Redesigning a Nanobody Against an Acyl Dehydratase, One Replacement at a Time

The target was an acyl dehydratase from Paracoccaceae, possibly a single domain of the full protein. The binder was a nanobody, and both chains are numbered sequentially from their first residue.

Target sequence: MTIAFDFTVTTDRMEAFRSISGDDNPIHFDTFFARERGFDGPIVYGGLLIAEVSRLLGTALPGHGCVWQSLTMKFRRPLLVGERAQLEAEVKHETPPLGIRLIRLTISAGGRRIAEGEAMTLLPEPRSAREAAE

Starting binder sequence: QVQLQESGGGLVQPGGSLRLSCAASGSITSNNLVGWYRQAPGKQREPVAISITVSNLRYAEPVKGRFTISRDNAQNKVYLQMNSLKPEDTAVYYCWLYELGLHRESWGQGTQVTVSS

Computed backbone of the complex, before any changes:
Amino acid sequence: MTIAFDFTVTTDRMEAFRSISGDDNPIHFDTFFARERGFDGPIVYGGLLIAEVSRLLGTALPGHGCVWQSLTMKFRRPLLVGERAQLEAEVKHETPPLGIRLIRLTISAGGRRIAEGEAMTLLPEPRSAREAAE
Amino acid sequence: QVQLQESGGGLVQPGGSLRLSCAASGSITSNNLVGWYRQAPGKQREPVAISITVSNLRYAEPVKGRFTISRDNAQNKVYLQMNSLKPEDTAVYYCWLYELGLHRESWGQGTQVTVSS
Repeated sequence: MTIAFDFTVTTDRMEAFRSISGDDNPIHFDTFFARERGFDGPIVYGGLLIAEVSRLLGTALPGHGCVWQSLTMKFRRPLLVGERAQLEAEVKHETPPLGIRLIRLTISAGGRRIAEGEAMTLLPEPRSAREAAE
Repeated sequence: QVQLQESGGGLVQPGGSLRLSCAASGSITSNNLVGWYRQAPGKQREPVAISITVSNLRYAEPVKGRFTISRDNAQNKVYLQMNSLKPEDTAVYYCWLYELGLHRESWGQGTQVTVSS
């Protein structure tokens, strides 16, 4: 099963992340600073790319109540603020009776690989099952 | 790609025990999930037990309290201790390994377990 989201990180979302994180690195807001560093403009926080993963895993994949066991992301190239991107999630393995999913993640924009990774999600065991196992 | 080879299957009476072993041709690391699946005649292959980490273990409901998975990363081995065996445990048992980061799974050839009087 493969699911994909298109998204764009706007300046208002960049400001929201700056506010909650305290990350004032000028690479994210100052066009001249970013261009001096070889980018075409301000670049998106890696944390906002992870937020898109959270939205996809929490809303688009079946299995409300799944929690993250692990997430690994590699950031290959920057994403520009305002640039349209796609997050793709491919379920590589799932074990419905055991509630384990292994999901391949890819973020791309303009034919470039922005980020790639893997998530493992778990369905928590029901409370009554844990109580019975006591 | 890791190669897996099971051993320890056989014929056993109800109530008996067996220990399955799985040898991996390459290293088993903390980035690997390992486990056991089984397939009974006419049924789909189903998970039995999965070791997410050495200490984070998941079991299918029909085997809880009877089967124990363990792993020895240093010796590249995975085990399944099967106690209180029932006729419905009769199946071919497969070792399974998944490499995080490589998005790659490996399967053994299977070992037959038959629980019969």

Every structure here was modelled, and every effect on binding is a prediction read from those models, not a laboratory measurement.

The site on the target was a sheet surface with a mostly greasy middle: Leu102, Met120 and Leu122, with Ile100 and Thr95 close by. Charged residues lay around it: Lys92, His93, Arg104 and Glu118 on strands, and Glu125 on a loop. Pro97 and Leu98 came from a helix. In the starting model, the binder's first loop placed Leu33 against Leu102 and Met120. Its second loop supplied Ile50, Ile52 and Arg58, and its third supplied Trp96, Tyr98, Leu100 and His103. From the framework, Tyr37 hydrogen-bonded to the target's His93, Pro47 sat against Pro97 and Leu98, and Lys64 formed a salt bridge with Glu125.

Each mutant below was compared with the incumbent, the best design up to that point.

1. The first mutant was R58L, in the binder's second loop. Arg58's side chain hydrogen-bonded to the target backbone at Leu98 and Leu123, and lay against Leu98, Ile100 and Leu122. The R58L variant was predicted to bind the target worse, so the incumbent stood. The model gave no dependable placement for Leu58. A likely reason is that leucine has neither arginine's positive charge nor its hydrogen-bonding ability, in a spot close to the acidic Glu125.

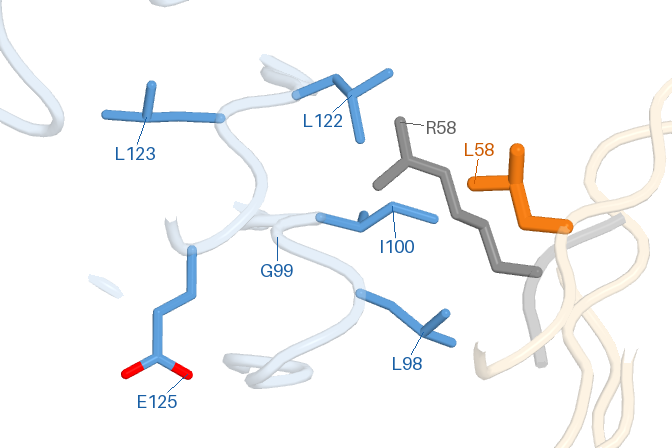
Close-up of R58L with the old side chain in gray, the new one in orange and target residues Leu98, Gly99, Ile100, Leu122, Leu123 and Glu125 in blue. Only one of the repeated predictions is pictured each time, with dashes for its possible hydrogen bonds; only those that persist from model to model count as bonds in the text.

2. Next came L33K, in the first loop, where Leu33 nestled against the target's Leu102 and Met120. Status of L33K: predicted affinity greatly diminished versus the incumbent, which was kept. The new lysine could not be placed with confidence. Putting a charged side chain among greasy neighbors probably carried a cost that nothing nearby repaid.

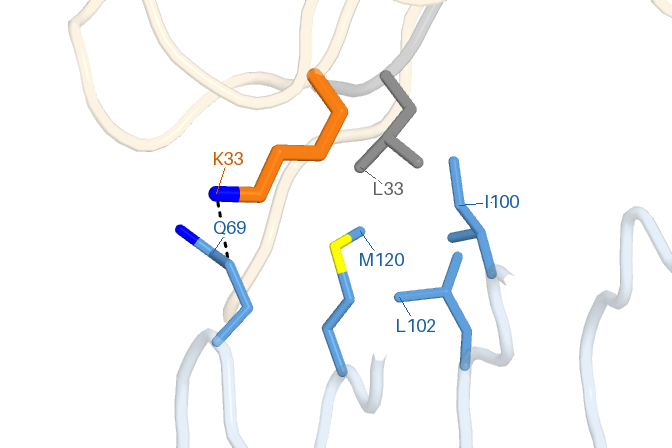
Close-up of L33K with target residues Gln69, Ile100, Leu102 and Met120.

3. The third mutant returned to position 58 with R58W, again replacing the arginine that bonded to the backbone of Leu98 and Leu123 and touched Leu98, Ile100 and Leu122. With R58W in place, the binder was predicted to underperform the incumbent by a wide margin, and the replacement was dropped. No reliable pose emerged for Trp58. Tryptophan is bulky and uncharged, so it may have fitted poorly as well as losing arginine's charge.

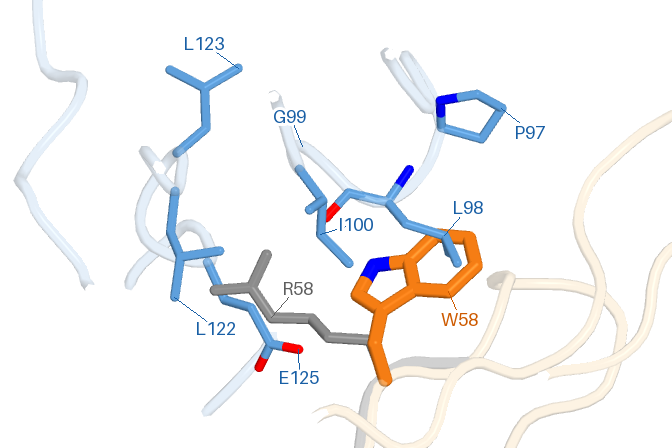
Close-up of R58W, laid onto the earlier design's pose, with target residues Pro97, Leu98, Gly99, Ile100, Leu122, Leu123 and Glu125.

4. V54A trimmed a second-loop valine that had no steady contact with the target. The V54A variant bound the target about equally, probably, by this prediction, and the incumbent stayed. Ala54 made no steady contact either, which fits a side chain that lay outside the working interface.

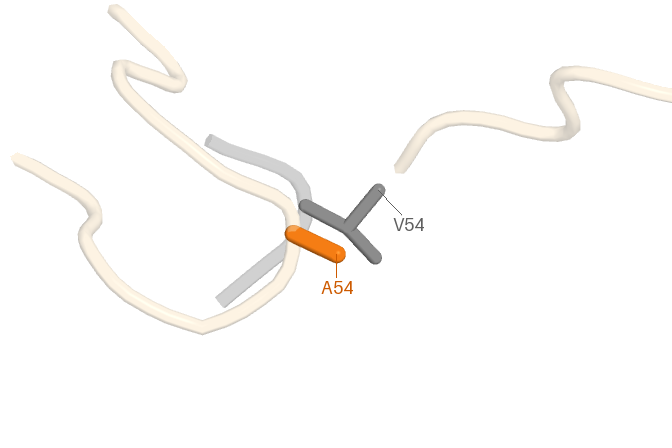
Close-up of V54A, with no target residue close enough to be drawn.

5. Y59L changed a tyrosine next door to Arg58 that only grazed the target's Leu98. Relative to the incumbent, Y59L made the binder a predicted equivalent, and it was not carried forward. Leu59 grazed Leu98 just as lightly. With so little contact at stake, the aromatic ring was probably not needed for binding.

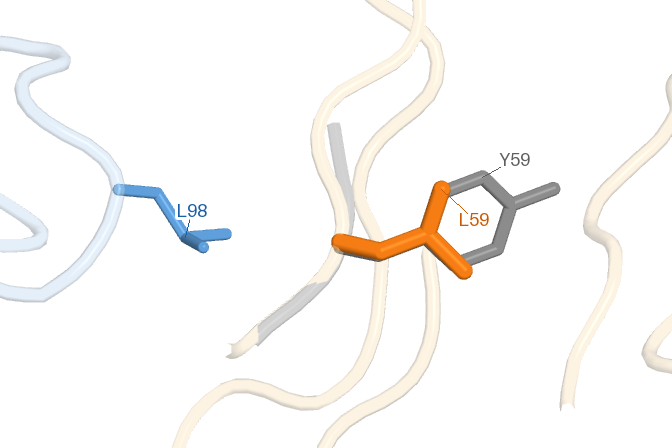
Close-up of Y59L with target residue Leu98.

6. R58K was a gentler replacement for the arginine that hydrogen-bonded to the backbone of Leu98 and Leu123 and rested on Leu98, Ile100 and Leu122. R58K in the binder was expected to leave affinity for the target intact, and the incumbent remained. Lys58 kept only the contact with Ile100, and Lys64's salt bridge with Glu125 disappeared from the model. Those losses would suggest a weaker binder. Perhaps the retained positive charge near Glu125 made up for them.

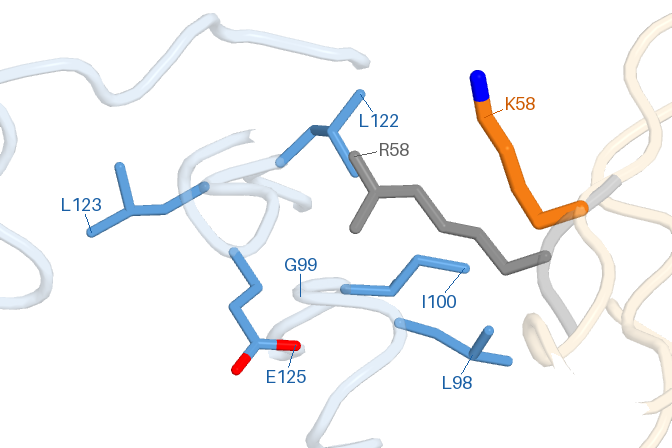
Close-up of R58K with target residues Leu98, Gly99, Ile100, Leu122, Leu123 and Glu125.

7. I50Y moved to the start of the second loop, where Ile50 fitted against the target's Thr95, Leu98 and Ile100. The I50Y variant was predicted to bind the target far worse, and the incumbent held. Tyr50 had no trustworthy position in the model. Tyrosine is larger and more polar than isoleucine, and this spot probably had little room for it.

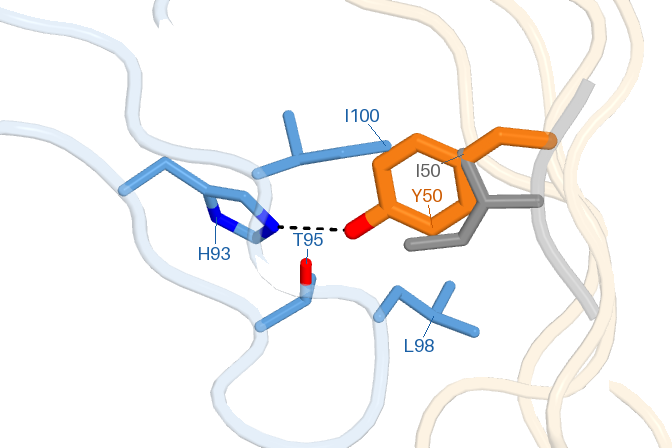
Close-up of I50Y with target residues His93, Thr95, Leu98 and Ile100.

8. R58Y tested an aromatic ring with a hydroxyl in place of Arg58, with its backbone hydrogen bonds to Leu98 and Leu123 and its contacts to Leu98, Ile100 and Leu122. Status of R58Y: predicted affinity strongly diminished versus the incumbent, which stood. Tyr58 could not be placed with confidence. As with tryptophan, a bulky ring without a positive charge seems a poor substitute here.

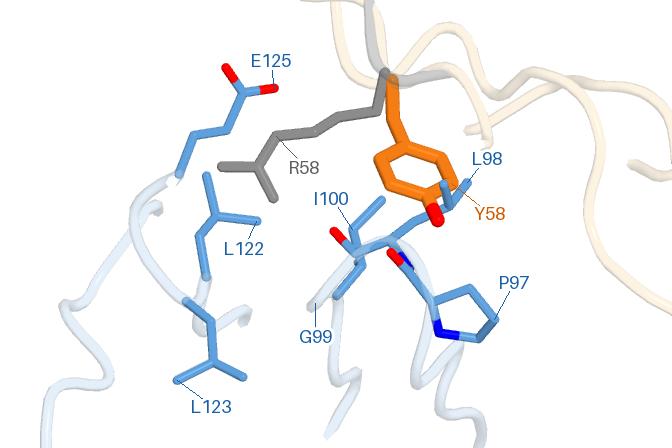
Close-up of R58Y, laid onto the earlier design's pose, with target residues Pro97, Leu98, Gly99, Ile100, Leu122, Leu123 and Glu125.

9. H103F turned to the third loop. His103 lay across the target's Lys92, Arg104 and Glu118, and hydrogen-bonded to Glu118. With H103F in place, the binder was predicted to outperform the incumbent, and H103F became part of the new one. Phe103 covered the same three residues without the hydrogen bond. Elsewhere, Arg58 gained a salt bridge with Glu125 while Lys64 lost its own. The less polar ring may suit the carbon-rich stretches of those long side chains.

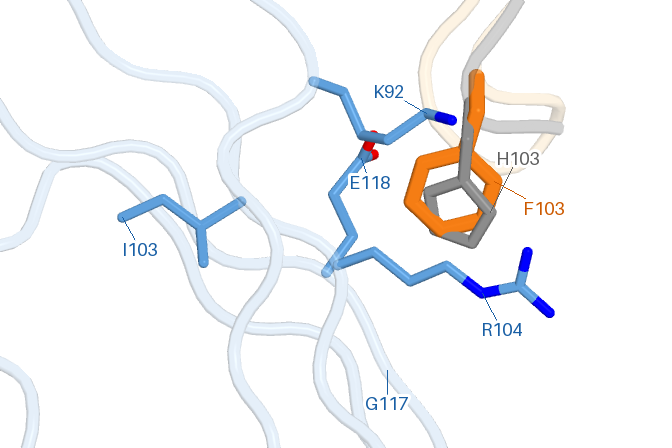
Close-up of H103F with target residues Lys92, Ile103, Arg104, Gly117 and Glu118.

10. I52L, built on the H103F design, replaced a second-loop isoleucine touching the target's Gln69, Ile100, Met120 and Leu122. The I52L variant bound the target about equally, probably, according to the prediction, and the incumbent was retained. Leu52 kept Ile100 and Leu122 but let go of Gln69 and Met120. Lys64 regained its salt bridge with Glu125, while Leu100 lost touch with Met120. Leucine and isoleucine are alike in size and greasiness, which probably explains the small effect.

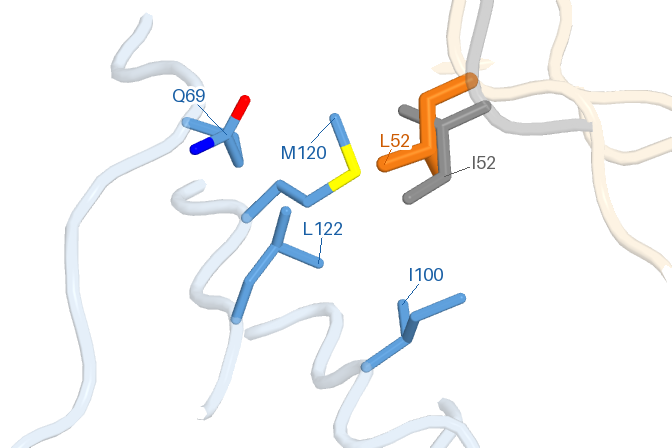
Close-up of I52L with target residues Gln69, Ile100, Met120 and Leu122.

11. Y98R replaced a third-loop tyrosine that sat against the target's Leu102 and hydrogen-bonded to Glu118. Relative to the incumbent, Y98R made the binder a far poorer one, by prediction, and it was set aside. Arg98 had no settled pose. Its charge might have been expected to attract Glu118, but it probably suited the greasy Leu102 less well than an aromatic ring did.

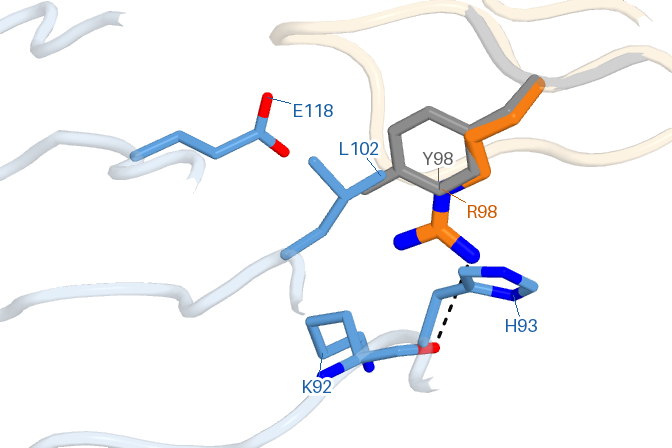
Close-up of Y98R with target residues Lys92, His93, Leu102 and Glu118.

12. F103R replaced the incumbent's phenylalanine, which covered the target's Lys92, Arg104 and Glu118. F103R in the binder was expected to lower affinity for the target severely, so Phe103 was kept. The model offered no firm position for Arg103. Repulsion from the positively charged Lys92 and Arg104 is the likeliest explanation, despite the acidic Glu118 nearby.

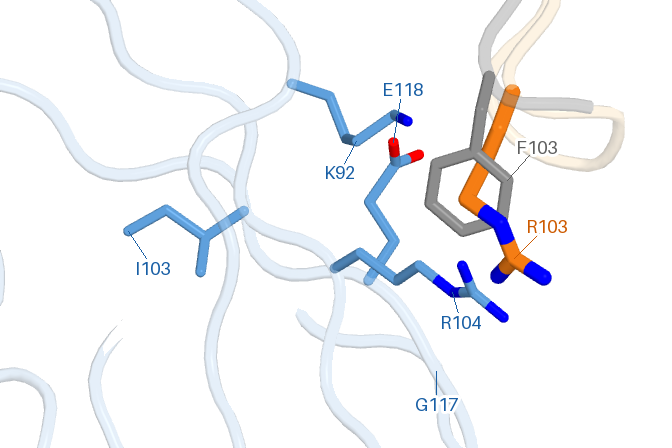
Close-up of F103R with target residues Lys92, Ile103, Arg104, Gly117 and Glu118.

13. L100A shortened a third-loop leucine resting on the target's Met120. The L100A variant was predicted to bind the target worse, and the incumbent stood. Ala100 lost Met120 and merely brushed Glu118. The smaller side chain probably left greasy surface uncovered.

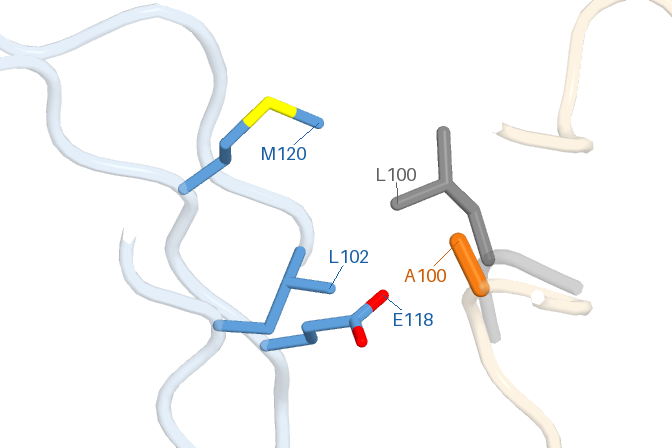
Close-up of L100A with target residues Leu102, Glu118 and Met120.

14. R58D reversed the charge at position 58. In the incumbent, Arg58 held the backbone of Leu98 and Leu123, touched Leu98 and Ile100, and formed a salt bridge with Glu125. Status of R58D: predicted affinity diminished versus the incumbent, which remained. The whole binder shifted in the model. Asp58 now touched Thr95 and hydrogen-bonded to the backbone of Ile100, while Pro47 lost Pro97 and Leu98. Repulsion between aspartate and Glu125 probably made the old arrangement unfavorable.

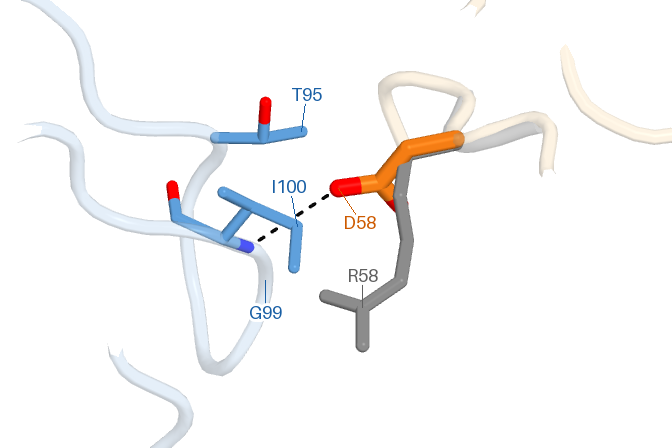
Close-up of R58D, with the old binder laid onto the new pose and target residues Thr95, Gly99 and Ile100.

15. N56Y enlarged a second-loop asparagine that made only slight contact with the target's Gln69 and Leu122. With N56Y in place, the binder was predicted to match the incumbent, and the replacement was not adopted. Tyr56 made fuller contact with both residues. Why that brought no predicted gain is not clear from the contacts.

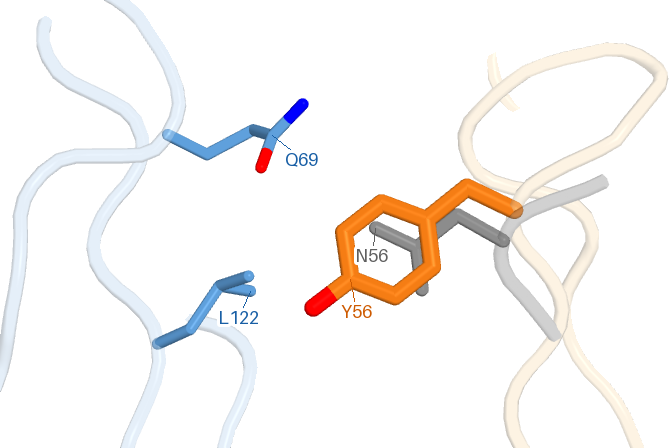
Close-up of N56Y with target residues Gln69 and Leu122.

16. N56L tried a greasy side chain in place of the same asparagine, with its slight contact to Gln69 and Leu122. The N56L variant bound the target better, probably, on this prediction, and joined H103F in the new incumbent. Leu56 settled against Gln69, and Lys64's salt bridge with Glu125 returned. Leucine may gain by burying less polar surface than asparagine, though the restored salt bridge could have contributed.

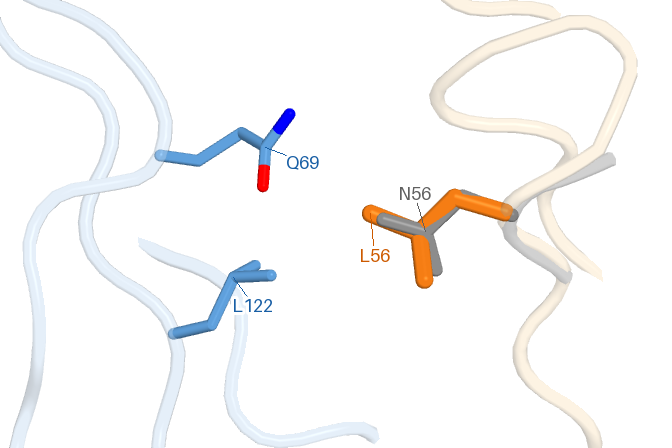
Close-up of N56L with target residues Gln69 and Leu122.

17. L33Y revisited the first loop, where Leu33 now rested on the target's Met120. Relative to the incumbent, L33Y made the binder a far poorer one, as predicted, and Leu33 stayed. Tyr33 actually gained contacts, touching Leu102 and Met120 and hydrogen-bonding to Gln69 and Ser70. Leu56, however, lost Gln69, and Phe103 lost Lys92. The larger side chain may have disturbed its neighbors, but the contacts do not fully account for so large a drop.

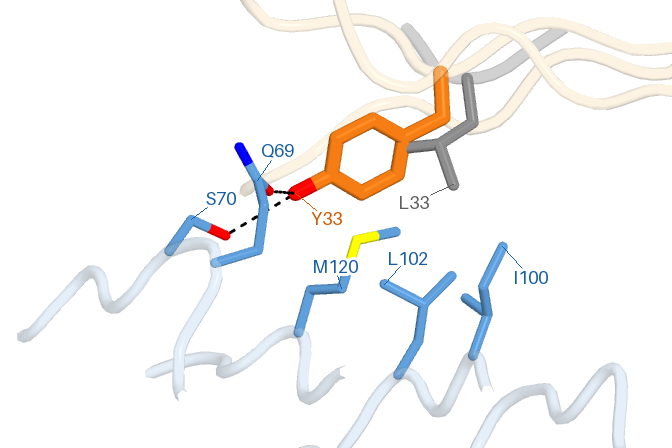
Close-up of L33Y with target residues Gln69, Ser70, Ile100, Leu102 and Met120.

The best design overall was therefore the starting nanobody with H103F and N56L. It was predicted to bind far better than the start, through an interface modelled with moderate confidence.

Final binder sequence: QVQLQESGGGLVQPGGSLRLSCAASGSITSNNLVGWYRQAPGKQREPVAISITVSLLRYAEPVKGRFTISRDNAQNKVYLQMNSLKPEDTAVYYCWLYELGLFRESWGQGTQVTVSS

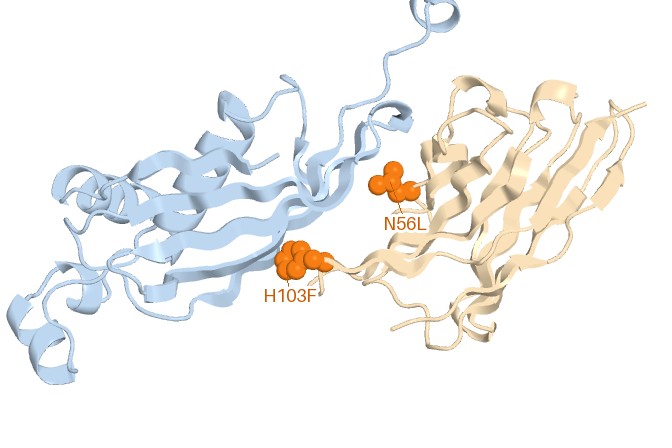
The whole final complex, with the target in pale blue, the binder in pale orange and the side chains that differ from the start as orange spheres.

What did this target want from a binder? The predictions favored compact, greasy side chains facing the middle of the sheet. Leucine at 33 outdid both lysine and tyrosine, and isoleucine at 50 outdid tyrosine. At 52, isoleucine and leucine served about equally. Leucine at 100 was preferred to alanine, although the final model shows no firm contact for it.

Position 58, near Glu125, favored a positive charge. Arginine and lysine were about equal, while leucine, aspartate, tryptophan and tyrosine all did worse, the two bulky aromatics by the most. Tyrosine at 98 was far better than arginine beside Leu102 and Glu118. At 103, next to Lys92 and Arg104, phenylalanine beat histidine, and arginine was a change to avoid. At 56, leucine was favored over asparagine and tyrosine, for reasons that remain partly open.

Positions 54 and 59 tolerated the one change tried at each, so they look like poor places to seek affinity. Tyr37, Pro47, Lys64, Trp96, Gly101 and Glu105 also touch the target in the final model, but none was varied, so their importance is still untested.